Target, an SCP2 domain-containing protein from an Acidimicrobiales bacterium: MADTEALDWITPLAARGPVPGLARPLRLSYVVPKTADGDLSFSATFEPADGDGGGDGDEADEVELTAVPKVADLLASGASTPNVAWMSGKLKVASGPTGPLLAVLALADSVAAAG

Starting binder, a 94-residue minibinder: QSLVEKLLKKEETKEFLEKAKKNNPEKFEELKRSFKKMYGPKASDEIINALIFIKVASDPDFAKKFGISEEEIEKFGDEDFEELFREIKKKLSQ

Structure prediction before any mutation:
Amino acid sequence: MADTEALDWITPLAARGPVPGLARPLRLSYVVPKTADGDLSFSATFEPADGDGGGDGDEADEVELTAVPKVADLLASGASTPNVAWMSGKLKVASGPTGPLLAVLALADSVAAAG
Amino acid sequence: QSLVEKLLKKEETKEFLEKAKKNNPEKFEELKRSFKKMYGPKASDEIINALIFIKVASDPDFAKKFGISEEEIEKFGDEDFEELFREIKKKLSQ
């Protein structure tokens, strides 16, 4: 299994800056249960690039994703991408809205294509 | 003729999408709205339908929300969903 830090694909992605297609902040959690080190959790907040100013508060959407350790390793190595894994059901949504998630998955695809 | 156009012209594809829409119209419209918001006005209704088809046909747990069995999905086993998705992303990047 990849090093714990290498499993965290969401923190570096959030650090790239505002996310196209995101209207509100998104607090994304990514859980990999039952690793050799127990349940691992990573979280980051993605900032909107396309805010519509429509929120009556400064509330963030919250999405939690899960993947089994084998899938987490594929994502860490680049053998799969978050968007492909989500489309196929290997990266599962434990909670939260689909729309904001799609913006982050598209960003992950563009980063993978550039790399 | 593109792979997406060929897919959407098949009667099996049309029946699949109509069943999904009939069985769970709220979830169908939520998914449609999500893809449309993400990919914007450049994504035609045909492109949005293709994205919905790919997600539902590629993810059996998601398909269950539309009353679609794994057996029904296997009828599309010859489709190359990764290539279809790649073609869609290329069209949207124009």

The site comprised two helical stretches of the target, N83 to S88 and T98 to D109, along with nearby loop residues and K92 on a strand. Its nonpolar side chains included W86, M87 and L102, which the binder faced with helices 3, 4 and 7. All structures and binding effects came from computer models, not measurements. Each mutant was built from and compared with the template, the best design up to that point.

The first mutant combined K55→I and F85→H. Binder K55, in helix 4, had lain against target W86 and M87 and hydrogen-bonded to the W86 backbone, while F85, in helix 7, had rested on N83 and M87. Introducing the pair greatly decreased predicted affinity. The complex could not be modelled reliably, though the loss of a hydrogen-bond donor and a more polar ring beside M87 were both plausible costs.

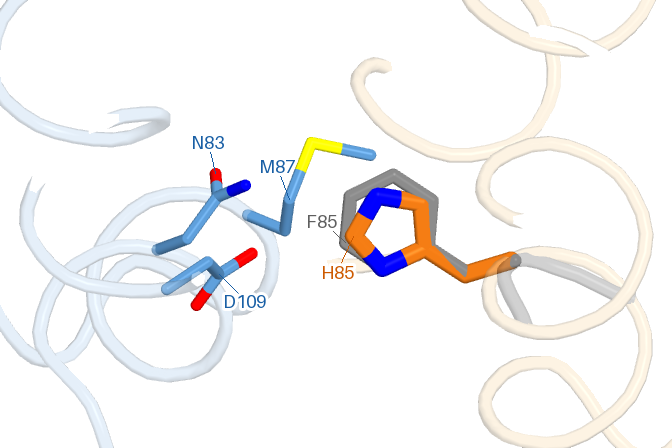
F85→H, overlaid on the template's pose near target N83, M87 and D109, with the old side chain gray, the new one orange and target residues blue. Each close-up shows one of several predicted models, with close polar atoms joined by dashes; only those that persist from model to model count as bonds in the text.

K55→N was paired with D59→S, which replaced a loop aspartate touching target S88 and G89. The predictions marked this as a much worse binder, and its placement was uncertain. Asparagine can donate hydrogen bonds but may have lacked lysine's reach.

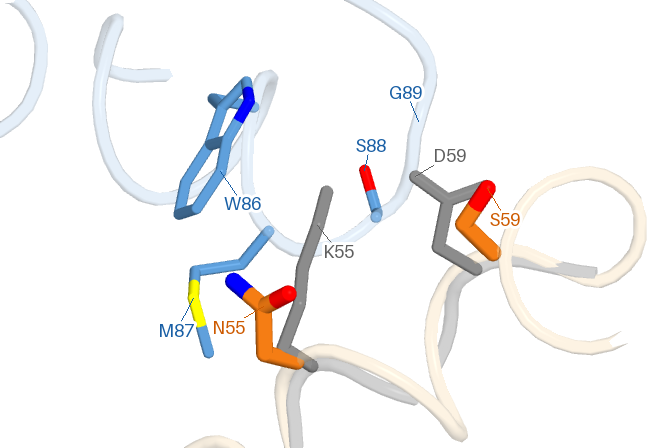
K55→N and D59→S, overlaid on the template's pose near target W86, M87, S88 and G89.

Another mutant joined K55→M to L51→V, at a helix 4 residue that only grazed target M87. Modelled engagement of the target waned sharply, and no dependable binding geometry emerged. Methionine approximates lysine's length without its amine, hinting that nonpolar contact alone was insufficient, although the valine may have contributed.

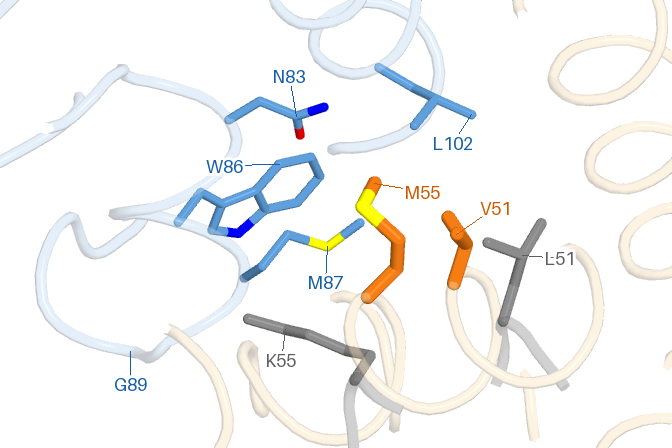
K55→M and L51→V near target N83, W86, M87, G89 and L102.

S58→E and D59→M changed neighboring binder residues that had met target S88 and, in the case of D59, G89. By prediction, the swaps left the binder holding the target far less tightly. Its position was unresolved, so crowding by the longer side chains remained a conjecture.

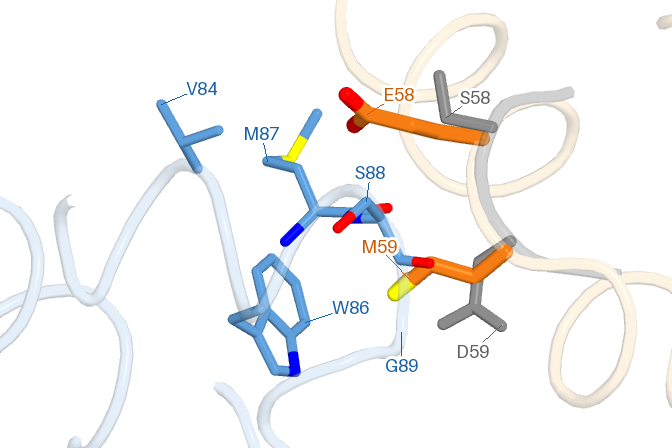
S58→E and D59→M, overlaid on the template's pose near target V84, W86, M87, S88 and G89.

K55→E alone reversed the charge of the residue bonded to the target's W86 backbone. Should the binder carry it, the models indicated, affinity would fall steeply. Again no trustworthy complex was obtained. Glutamate cannot donate a hydrogen bond to a backbone carbonyl, and the results at position 55 together suggested a need for both lysine's length and its amine.

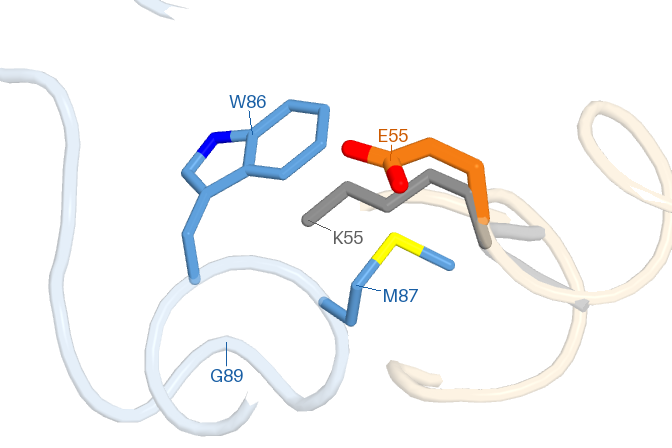
K55→E, overlaid on the template's pose near target W86, M87 and G89.

I54→E and D61→N altered a helix 4 contact with target M87 and a helix 5 salt bridge to K92, respectively. Introducing them decreased predicted affinity. E54 still lay against M87, but N61 made no lasting contact. A charge beside methionine, the missing bridge or both could have been responsible.

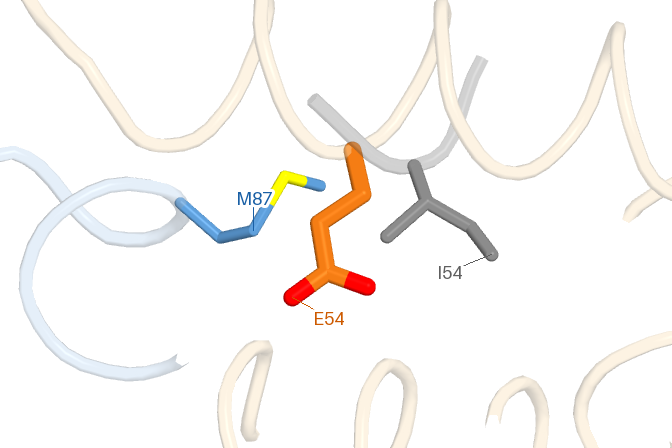
I54→E beside target M87.

L51→M exchanged the leucine at the edge of target M87 for an unbranched side chain. It was rated a probably better binder and became the template. M51 itself still only brushed M87, but binder Y39 gained a hydrogen bond to N83, and S58 gained one to the M87 backbone. The flexible methionine may have let the surrounding helices settle more favorably.

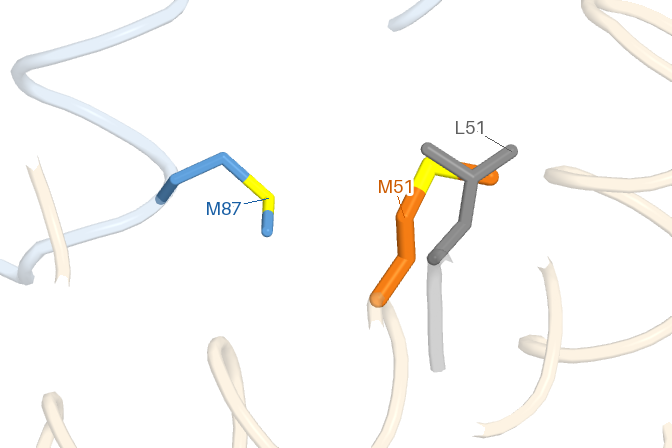
L51→M beside target M87.

D61→H and K89→W replaced the binder's salt-bridge partners for target K92 and D109, respectively. Predicted engagement waned. W89, in helix 7, leaned on D109, H61 had no persistent partner, and a bridge that binder D59 made to K92 in the template also vanished. Lost charge pairing around K92 was a possible cause, inseparable here from the bulk of tryptophan.

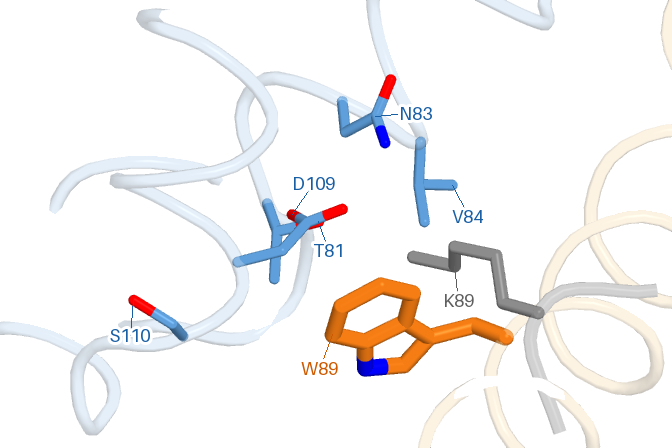
K89→W near target T81, N83, V84, D109 and S110.

S58→N enlarged the serine that hydrogen-bonded to the target's M87 backbone. This single swap probably left the binder holding less tightly, according to the models. N58 contacted S88 instead, and both D59 and D61 lost their bridges to K92, suggesting that the extra bulk displaced the adjoining loop.

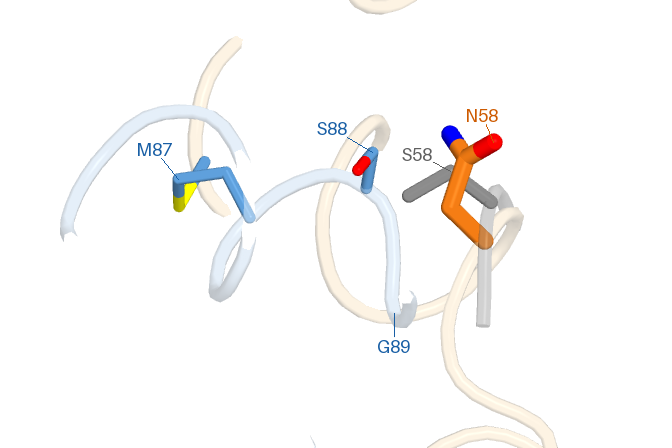
S58→N near target M87, S88 and G89.

S34→D changed a helix 3 serine that skimmed target T98, G99 and L102, while S58→A removed the hydroxyl from the residue bonded to the M87 backbone. With both swaps, affinity was expected to rise greatly, and this mutant became the template. D34 sat against G99 and hydrogen-bonded to its backbone, A58 rested on S88, and binder K89 made additional contact with D109. Aspartate suits exposed backbone amides near the start of a helix, and alanine fits tight spaces while favoring helical structure, but their contributions were not separated.

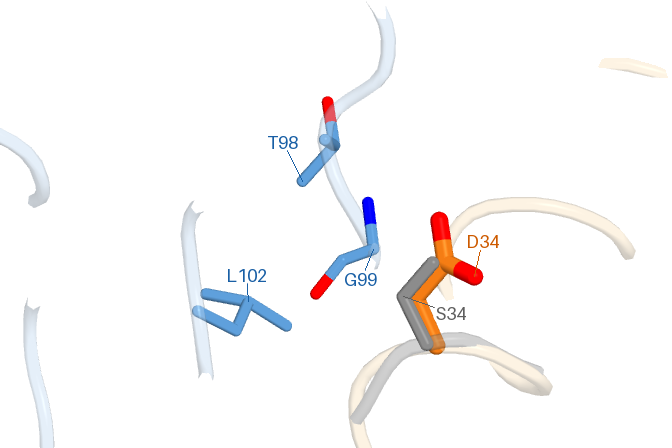
S34→D near target T98, G99 and L102.

D59→E and F85→M followed. In this template, D59 touched target G89 and bridged to K92, and F85 covered N83, V84 and M87. Introducing the swaps sharply decreased predicted affinity. E59 kept only G89, and M85 lost N83. Elsewhere, D61 parted from K92, binder R86 left V84, and K89 shifted toward V84, while M51 closed on M87. The interface seemed to have rearranged around the longer acid, the missing ring or both.

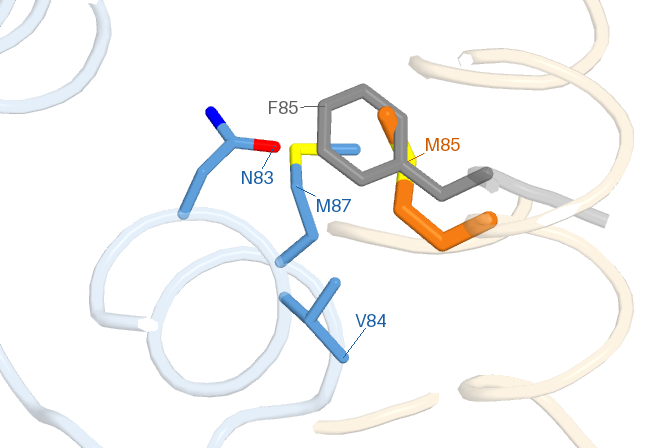
F85→M near target N83, V84 and M87.

D34→S and A58→R restored serine opposite target G99 and put a long, charged side chain opposite S88. The predictions classed the mutant as a much worse binder. S34 touched T98 without the G99 hydrogen bond. R58 still met S88, but binder E82 lost its contact with V84 and its hydrogen bond to S88, and D59 lost K92. Arginine may have wedged the surfaces apart, compounding any cost at position 34.

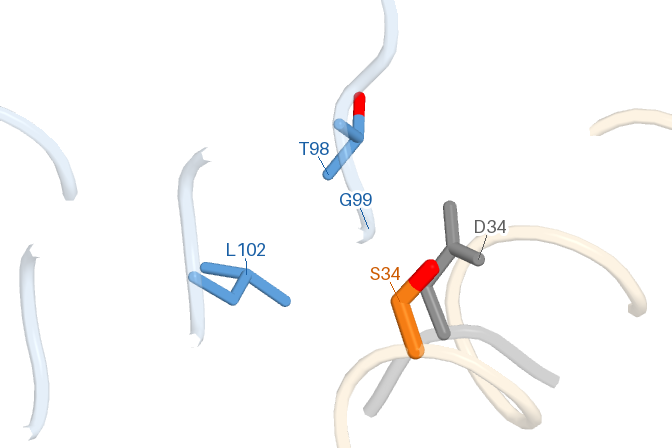
D34→S near target T98, G99 and L102.

K32→R changed a helix 3 residue with no regular partner on the target. Predicted engagement persisted essentially unchanged, and the template was retained. Arginine likewise stayed clear of the target, as might be expected of a charge-preserving swap outside the interface.

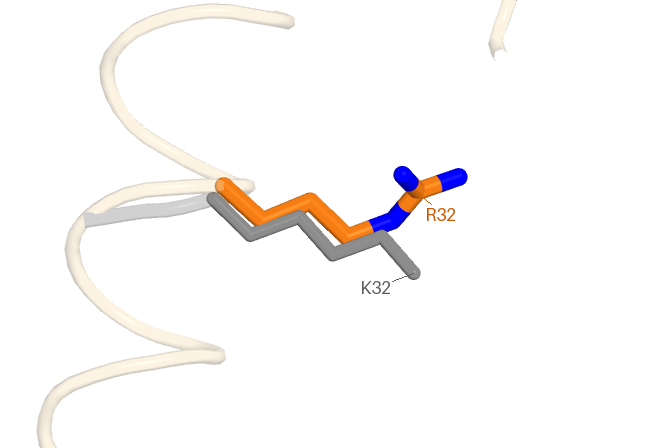
K32→R, with no target residue close enough to be drawn.

K27→G altered another helix 3 residue away from the target, and accompanied K89→L, at the lysine that lay against and bridged to D109. The models suggested that the pair left the binder holding more tightly, and it became the template. G27 made no stable contact, L89 only brushed N83 and D109, and the bridge from D59 to K92 disappeared. These contacts did not explain the gain, though they indicated that the D109 salt bridge was dispensable.

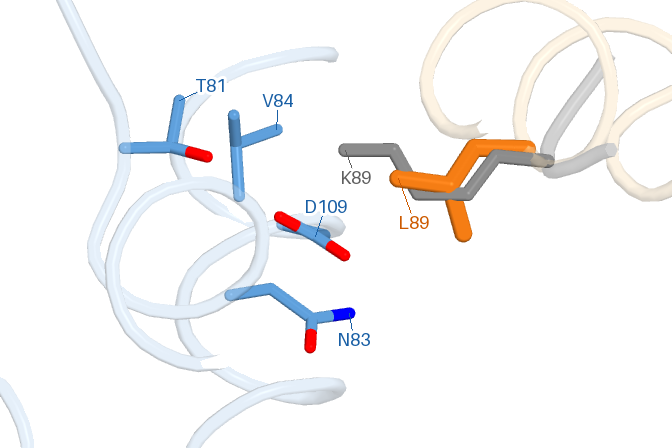
K89→L near target T81, N83, V84 and D109.

F35→H and D59→N replaced a helix 3 ring spanning target W86, M87 and L102 and the loop acid beside G89. A binder carrying both was expected to fall far in affinity. H35 retained only L102. N59 met S88 and hydrogen-bonded to the W86 backbone, while K55 lost its own bond there. A smaller, polar ring probably covered the nonpolar patch poorly, and asparagine may have competed with lysine.

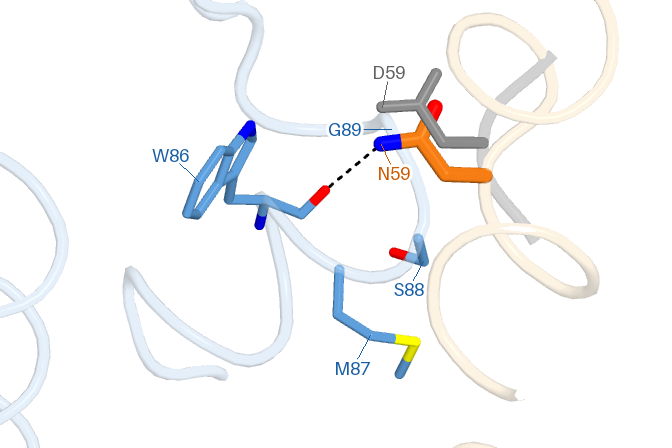
D59→N near target W86, M87, S88 and G89.

Y39→A removed the helix 3 tyrosine hydrogen-bonded to target N83, and F62→W enlarged a helix 5 residue at the fringe of W86. Introducing these swaps decreased predicted affinity. A39 no longer held the target, W62 only glanced off W86 and T98, and binder M38 lost A103 and A106. Either swap could have loosened the seating of helix 3.

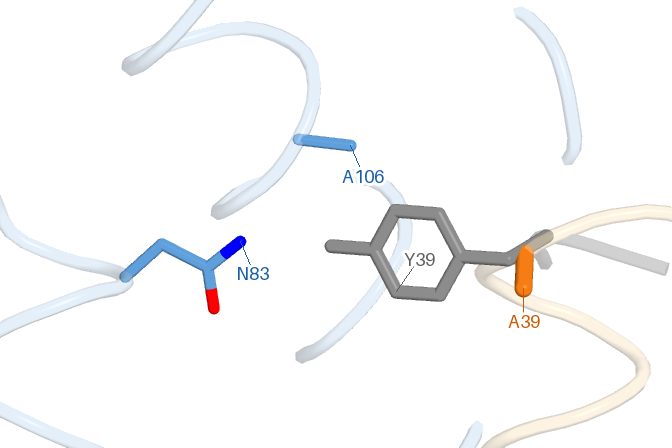
Y39→A near target N83 and A106.

F35→T and F85→L removed the rings that met target M87 and extended to W86 and L102, and to N83 and V84, respectively. The mutant was assessed as probably a much worse binder. T35 scarcely reached L102, L85 kept V84 and M87 but lost N83, and binder R86 left V84. As with the earlier swaps at these positions, the replacements apparently could not match phenylalanine's broad nonpolar face.

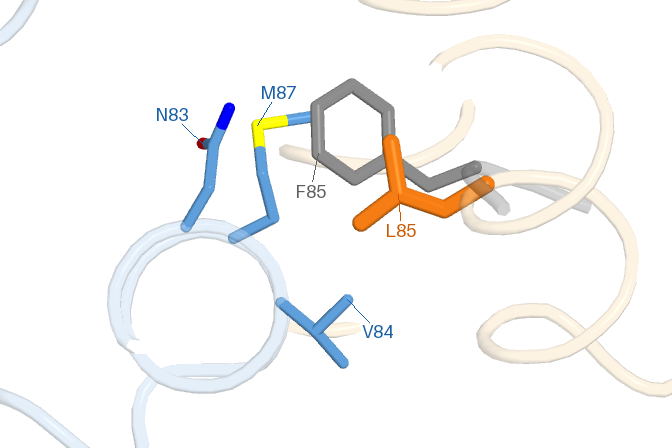
F85→L near target N83, V84 and M87.

D34→S was paired with A58→V, changing the residues that rested on target G99 and S88. Modelled engagement waned greatly. S34 only skimmed T98, G99 and L102, while V58 stayed against S88. Branched valine may have fitted the narrow space or the helix poorly, but the simultaneous loss of aspartate prevented a firm attribution.

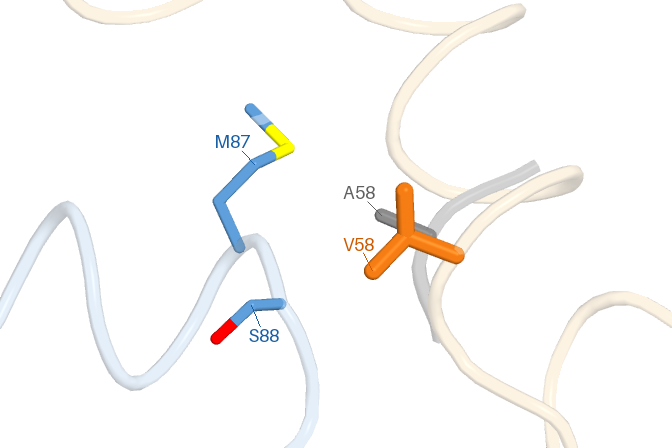
A58→V near target M87 and S88.

The best design overall carried K27→G, S34→D, L51→M, S58→A and K89→L. It was predicted to bind far better than the starting binder, with a confidently modelled interface.

Final binder: QSLVEKLLKKEETKEFLEKAKKNNPEGFEELKRDFKKMYGPKASDEIINAMIFIKVAADPDFAKKFGISEEEIEKFGDEDFEELFREILKKLSQ

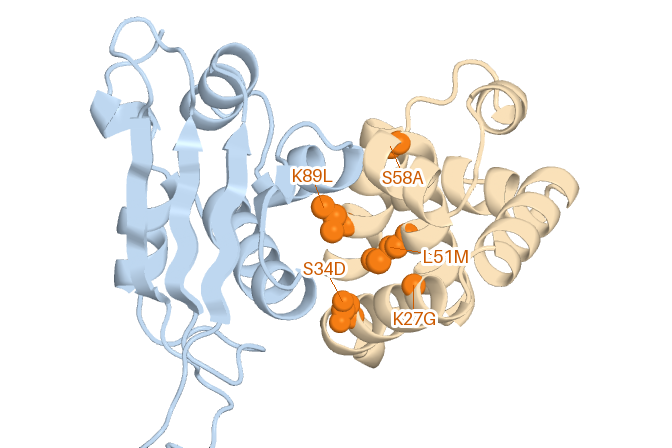
The final complex, with the target pale blue, the binder pale orange and side chains that differ from the start shown as orange spheres.

Overall, the predictions favored nonpolar cover for target W86, M87 and L102, supplied by binder F35, I54 and F85, with M38 extending to A103 and A106 and methionine preferred at 51. They favored lysine at 55 for the W86 backbone and a very small residue at 58, with alanine in the best design. Around this core, they retained aspartates at 34 by G99, 59 by G89 and 61 by K92, and tyrosine at 39 for N83. Binder E82 engaged V84, S88 and K90, and R86 touched V84, though neither was varied, and position 89 did not need a positive charge. The changes to avoid were replacing K55, enlarging position 58, shrinking or adding polarity to the nonpolar core, and giving up the aspartates. Only the first two were supported by single swaps, so the others remained more tentative.